# Mutating a minibinder against a phage head-tail adaptor

The target is a phage head-tail adaptor from Neisseriales, or possibly one domain of it. The binder is a helical protein of 74 residues.

Target sequence: MIRITSGQLRHPVRLCLNRQLPGIDMATMPELVTEIPTRARIDAVGGSVYLGSVQVGEAVTHYLYIRTRKNITAEWEVVHGAVVYRVRRVAPLNDQPEFMRLDCEELRNG

Starting binder: MSRREEMEEYLKEVEKIAKKMKKGEEEVRKIKVESVVDFIDDEKFEEDMEILRELLPEEIYEEVLKLYKERLSQ

Here is the predicted structure of the unmutated complex.
Amino acid sequence: MIRITSGQLRHPVRLCLNRQLPGIDMATMPELVTEIPTRARIDAVGGSVYLGSVQVGEAVTHYLYIRTRKNITAEWEVVHGAVVYRVRRVAPLNDQPEFMRLDCEELRNG
Amino acid sequence: MSRREEMEEYLKEVEKIAKKMKKGEEEVRKIKVESVVDFIDDEKFEEDMEILRELLPEEIYEEVLKLYKERLSQ
């Protein structure tokens, strides 16, 4: 059982929701609907977690921990500098409801 | 970087993002307050609140404090 402290949330990140919209140039492109600044702890998952996640079709490369917020769901993205993490699953922390874990897939170059 | 400098940098980013939001004033304000609360370190609460009192308008400071306390009671 991992224990999270607020001091461990050291990485400034942006919680982002995008929606596909027709672009001005007639191509579809994502449009940023919501962007929320927050702080996160970012952990790479172990190999067994990664392999298990691929087997169920939702690859997970990282666990991100944030303070609990409503309305964060799968397909949100978390941006840390140039790195983008796609949220695949939102997991509560049973012993610490003030924090939540986001099971994420790192996307290359944004 | 000092705690104050770290907080100042974060608050600037919060404000930068808030200015580009396409949402009503009250929703933007709520997001900003929630984002500030997310920065507070429970183990450094007194230091963080002292800094925030200096950096935030009084009404925003009071909203941050209120929300932080509400989260503690959950």

The site centers on the target's E35–R39 strand and the loop before it, along with S6, R10, R14, R67 and R69. All structures and binding effects here are computed, not measured. Each mutant is compared with its parent, the best design up to that point. Mutations always refer to the binder.

## E6M/D42S

Binder E6 forms salt bridges with target R10 and R39. Loop residue D42 pairs with target R67, and its backbone hydrogen-bonds to target S6. E6M/D42S is predicted to weaken binding greatly. No reliable pose emerges, perhaps because both mutations remove acids facing arginines.

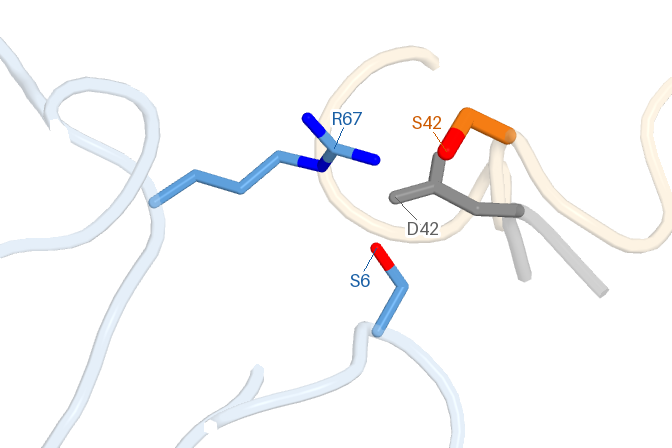
D42S near target S6 and R67, with the old side chain gray, the new one orange and target residues blue. Throughout, dashed lines are the polar contacts of just the one model drawn; the text follows the consensus of the predictions, so the two can differ.

## I17T

I17, in helix 1, rests against target R14, E35 and P37. The I17T variant's predicted affinity decreases. Threonine loses target R14, and the backbone hydrogen bond from binder I40 to target R67 also goes. The smaller, polar side chain probably covers this patch less well.

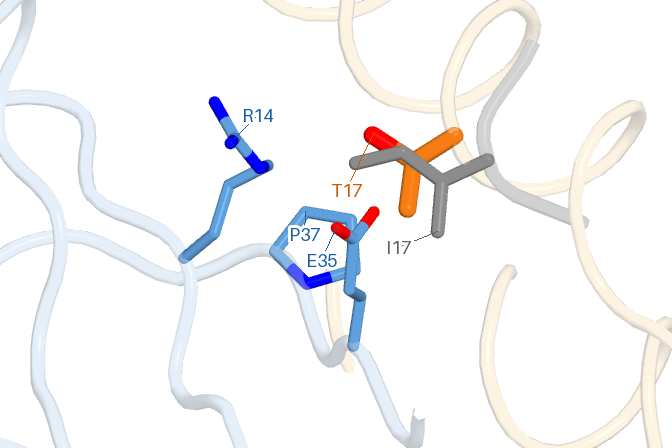
I17T beside target R14, E35 and P37.

## K20R/D41I

K20, in helix 1, pairs with target E35, while loop residue D41 hydrogen-bonds to target S6. K20R/D41I yields a looser binder in the prediction. Arginine keeps the salt bridge but approaches target R14, and isoleucine trades the hydrogen bond for contact with target G7. Either repulsion or the lost bond could be responsible.

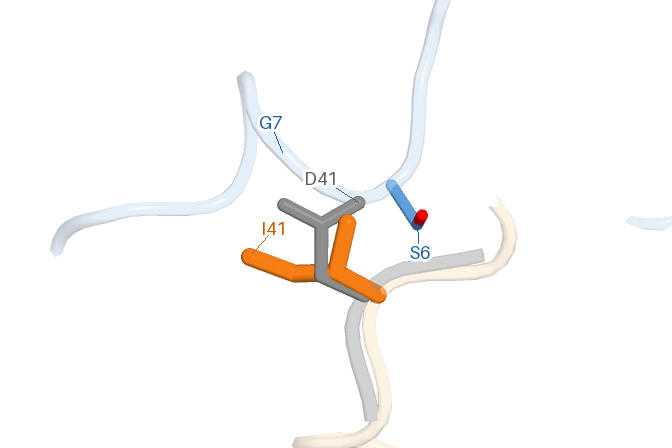
D41I beside target S6 and G7.

## R3K/D42E

Binder R3 sits near the like charges of target R10 and R39, and D42 engages target S6 and R67. R3K/D42E sharply weakens predicted binding. Lysine makes no lasting contact. Glutamate still reaches both target partners, but binder D41 loses its bond to target S6. Keeping the charges is not enough, possibly because the longer acid shifts the loop.

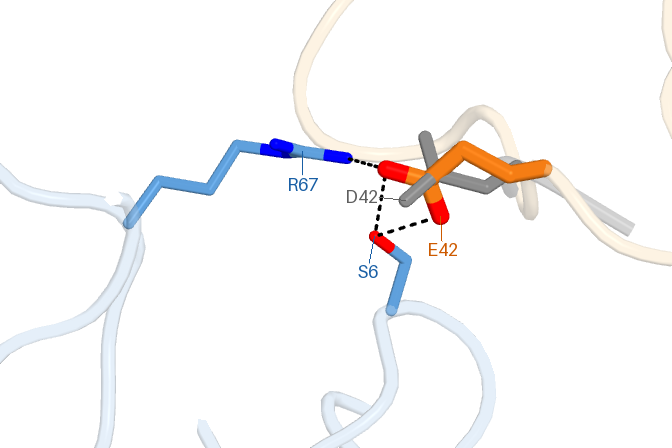
D42E with target S6 and R67.

## Y10I/D42Q

Y10, in helix 1, lies against target T38 and R39, and D42 pairs with target R67. This variant's predicted affinity falls steeply. It has no dependable pose, and the losses of a ring and a charge cannot be separated.

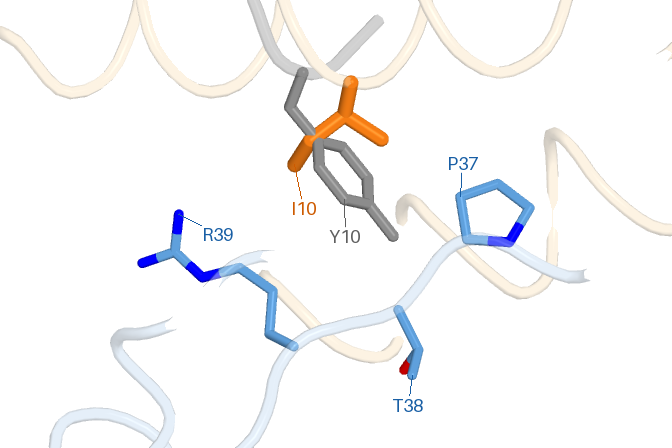
Y10I laid onto the parent's pose, near target P37, T38 and R39.

## Y10R/I40T

Y10 covers target T38 and R39, while the backbone of loop residue I40 bonds to target R67. Y10R/I40T is expected to yield a much looser binder. The model cannot place it with confidence. An arginine beside target R39 may be repelled, though I40T could also contribute.

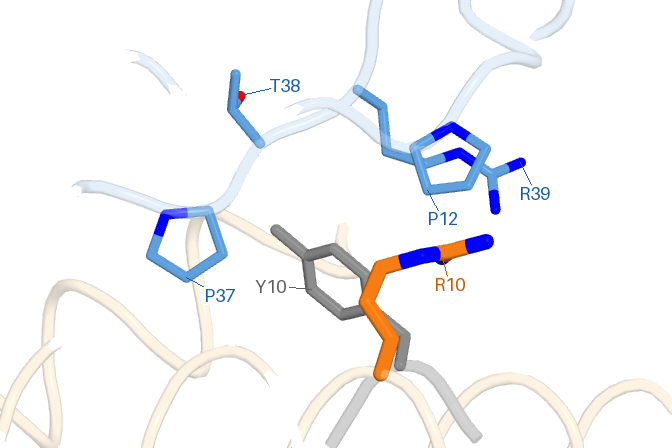
Y10R laid onto the parent's pose, near target P12, P37, T38 and R39.

## D38Y/D42N

D38, in helix 2, hydrogen-bonds to target T38, touches R67 and pairs with R69. Binder D42 pairs with target R67. D38Y/D42N greatly weakens predicted binding. The pose is uncertain, plausibly because neighboring target arginines both lose their acidic partners.

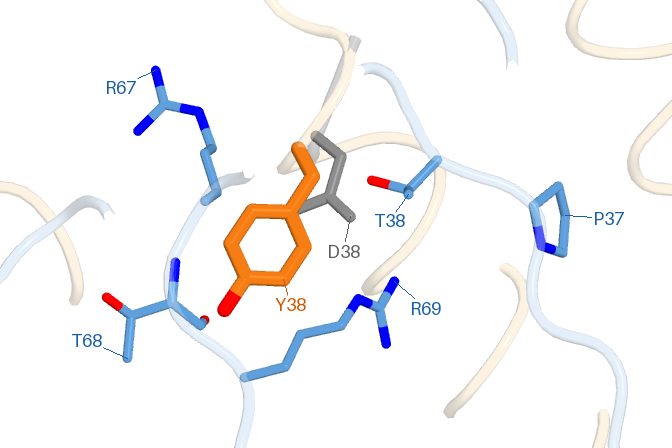
D38Y laid onto the parent's pose, near target T38, R67 and R69.

## K20Q

Here the lysine paired with target E35 becomes neutral. The K20Q variant's computed affinity decreases. Glutamine only grazes target E35, and a new salt bridge from binder E13 to target R14 apparently does not compensate. The original charge pair probably helps.

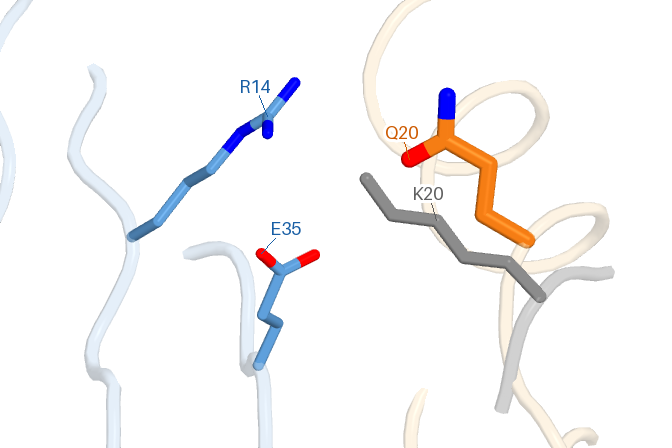
K20Q near target R14 and E35.

## Y10E/R71Q

Y10 contacts target T38 and R39, while R71, in helix 4, sits near the like charge of target R67. Y10E/R71Q yields a far looser binder in the model. No trustworthy pose results. Both changes look electrostatically reasonable, so losing the ring is a plausible cause.

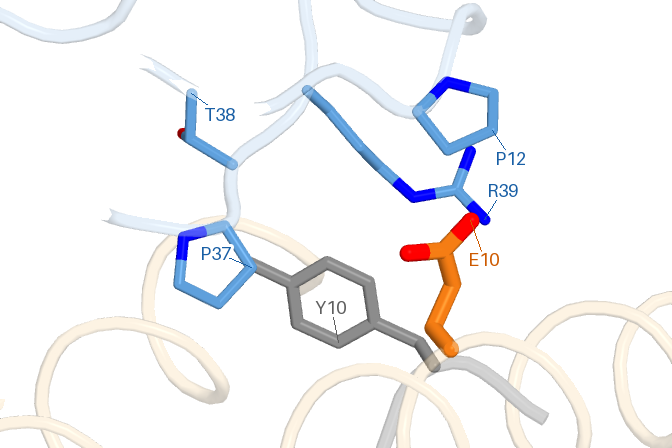
Y10E near target P12, P37, T38 and R39.

## M21Q/K23L

M21, at the end of helix 1, only brushes target E35. Loop residue K23 touches and hydrogen-bonds to target T34. M21Q/K23L strengthens predicted binding and becomes the parent.

Glutamine lies against target E35 and hydrogen-bonds to the backbone of T34 and E35, while leucine settles against target E31. Binder I31 also gains contact with target V33 and P37. An amide suits exposed backbone, and leucine may improve the local fit, but neither mutation can take sole credit.

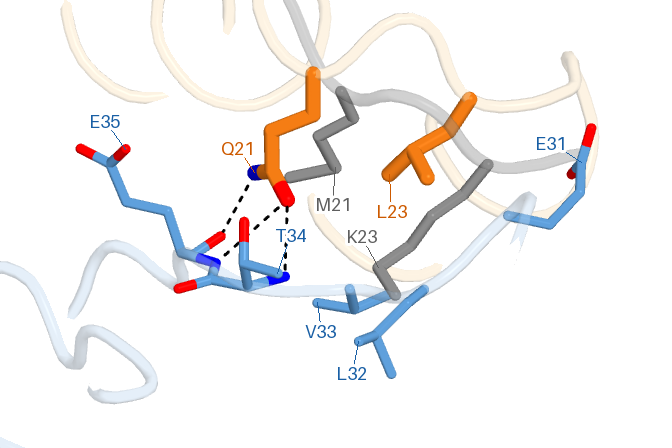
M21Q/K23L along target E31 to E35.

## E6W/Q21N

E6 pairs with target R10 and R39, and Q21 bonds to the target backbone at T34 and E35. This variant's predicted affinity drops sharply. Tryptophan hardly engages the arginines, and asparagine keeps only the bond to target E35. Lost charge and shorter reach may both matter.

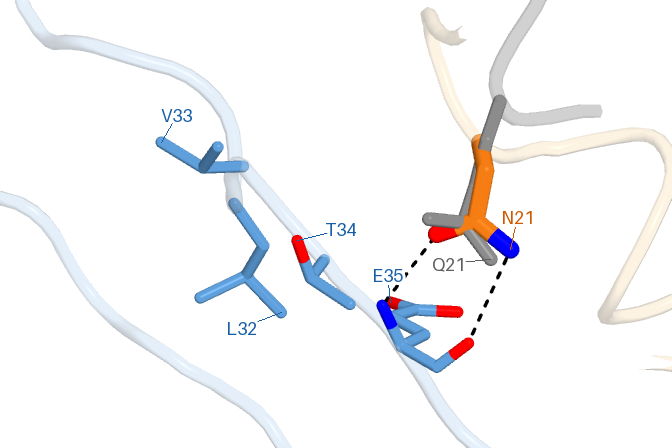
Q21N beside target L32 to E35.

## Y10F/V14Q

Y10 lies on target T38 and R39, and V14, a helical turn away, touches target P37. Y10F/V14Q is predicted to yield a much looser binder. With no reliable pose, the cause could be the missing hydroxyl or a polar group placed against proline.

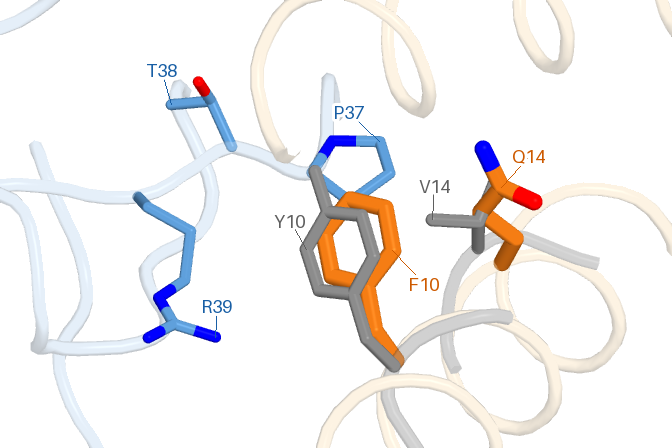
Y10F/V14Q near target P37, T38 and R39.

## L23F

L23 rests against target E31. L23F greatly weakens computed binding. Phenylalanine only skims target V33, binder Q21 loses its bond to target T34, and binder E6 loses target R10. The rigid ring probably fits poorly and displaces other parts of the binder.

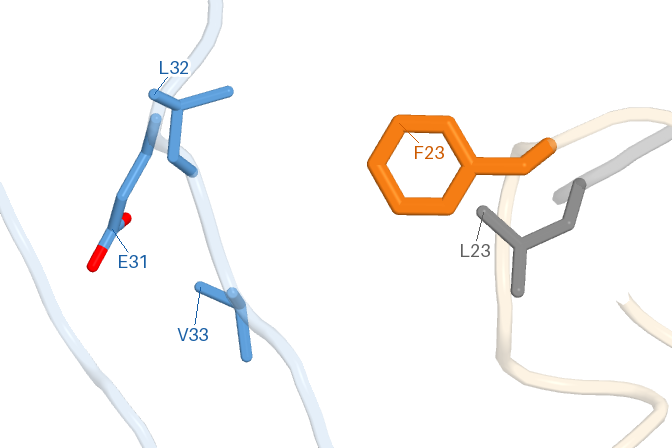
L23F near target E31, L32 and V33.

## Y10W

Y10 again starts against target T38 and R39. The Y10W variant's predicted affinity increases, making it the new parent. Tryptophan keeps those contacts and adds target P12 and P37. Its broad ring system likely covers the prolines well enough to outweigh small losses elsewhere, including the bond from binder D41 to target S6.

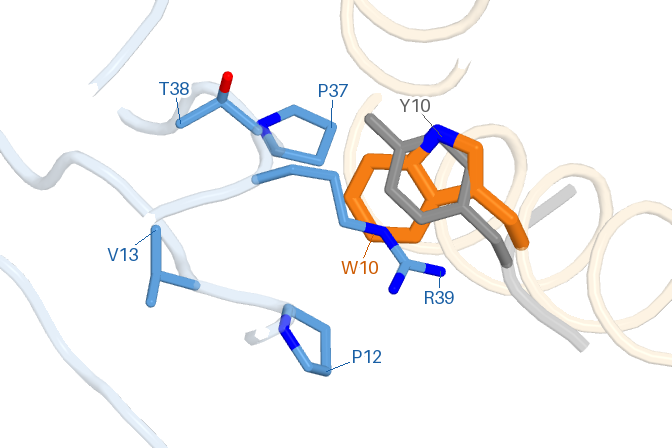
Y10W among target P12, P37, T38 and R39.

## W10F/I31E

W10 spans target P12, P37, T38 and R39, while I31, in helix 2, touches target V33 and P37. W10F/I31E yields a far looser binder in the prediction. Phenylalanine loses target P12 and R39, and glutamate leaves its nonpolar partners to pair with target R69. That salt bridge seems a poor exchange for the lost packing.

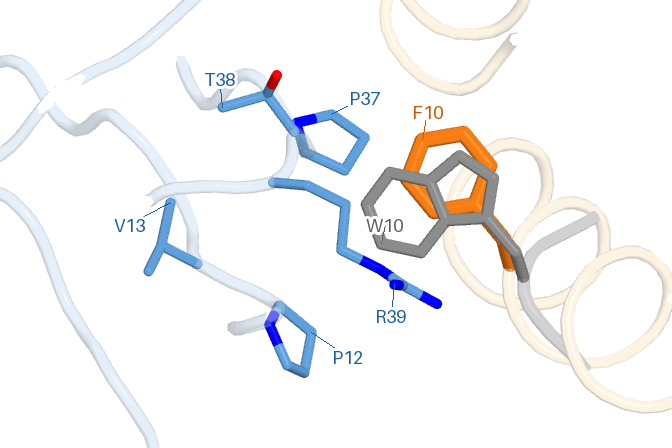
W10F near target P12, P37, T38 and R39.

## I40L/D41P

The I40 backbone bonds to target R67, and D41 now only grazes target S6 and G7. I40L/D41P sharply weakens predicted binding. Both new residues merely brush target S6, and the backbone bonds from binder 40 to target R67 and binder 42 to target S6 disappear. Proline may distort the loop, although it is not tested alone.

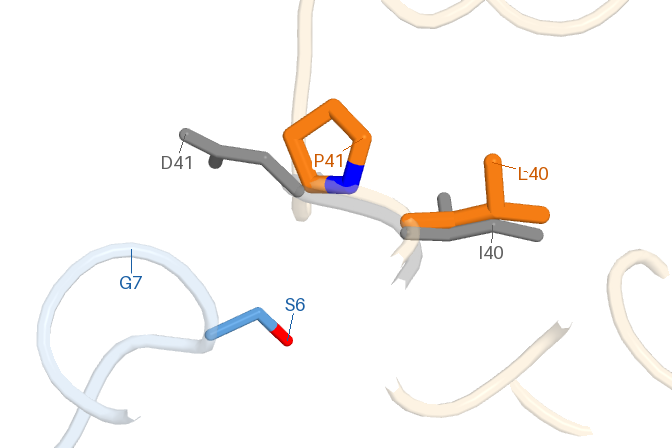
I40L/D41P beside target S6 and G7.

## R71I/L72K

R71 sits near target R67 and R69, while L72 has no lasting target contact. This variant's predicted affinity increases, and it becomes the parent. Isoleucine lightly touches target R67 and E98, and lysine forms a salt bridge with E98. Relieved repulsion and the new pair could each help, despite binder D42 now lying near target E98.

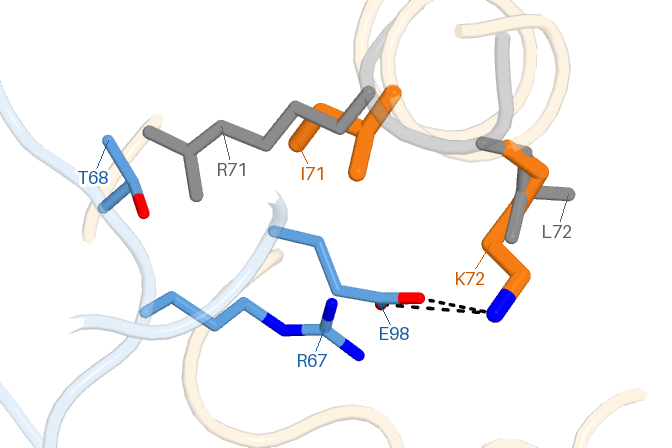
R71I/L72K near target R67, T68 and E98.

## L23N/D38Q

L23 touches target E31 and V33, while D38 bonds to target T38 and pairs with R69. L23N/D38Q is expected to yield a much looser binder. Asparagine makes no stable contact, and binder Q21 loses its backbone partners on the target. Glutamine keeps target T38 and adds a bond to the R67 backbone, but lacks the salt bridge. Damage at either site could explain the drop.

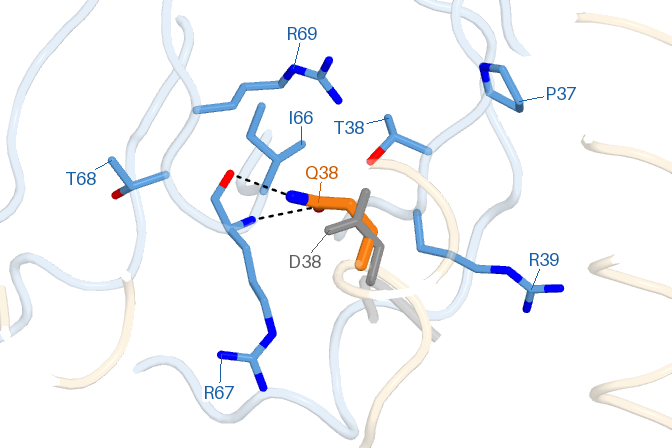
D38Q near target T38, R67 and R69.

## E27L/F39N

In helix 2, E27 grazes target V33 and F39 lies against target R39. E27L/F39N leaves predicted binding about unchanged and is not carried forward. Leucine contacts target E31 and V33, while asparagine touches and hydrogen-bonds to target R39. The extra contacts bring no clear gain, for reasons the model does not reveal.

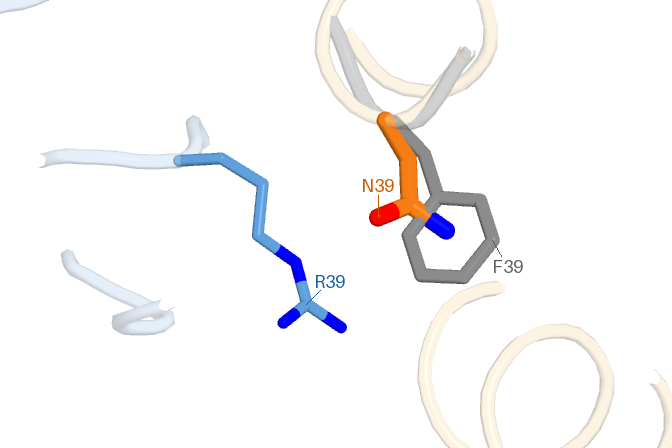
F39N beside target R39.

## What the target wants from a binder

The best design carries Y10W/M21Q/K23L/R71I/L72K. It is predicted to bind far better than the starting binder, with a confidently modelled interface.

Final binder: MSRREEMEEWLKEVEKIAKKQKLGEEEVRKIKVESVVDFIDDEKFEEDMEILRELLPEEIYEEVLKLYKEIKSQ

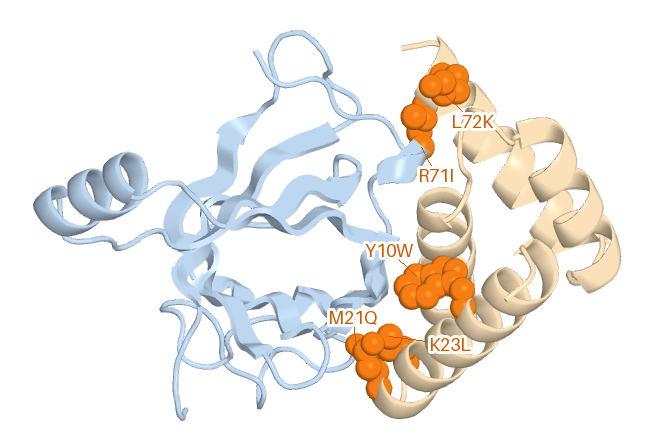
The final complex, with the target pale blue, the binder pale orange and side chains that differ from the start as orange spheres.

The predictions favor a nonpolar center around target P37, with tryptophan at binder position 10 supported by V14, I17 and I31. Beside the target's E31–E35 stretch, they favor glutamine at binder 21 to reach the backbone and leucine at 23. Single mutations give the clearest support for W10, I17, K20 and L23.

Around this center, they favor complementary charges. Binder E6, E34, D38 and D42 face target R39, R69 and R67, while binder K20 and K72 face target E35 and E98. The preferred design also has a neutral residue at binder 71 and keeps the backbone hydrogen bonds of its 40–42 loop.

They disfavor shrinking binder position 17, neutralizing 20 or putting phenylalanine at 23. Replacing the acids at 6, 38 or 42, using a nonaromatic residue at 10 or placing proline at 41 also looks risky, though that evidence comes entirely from double mutants.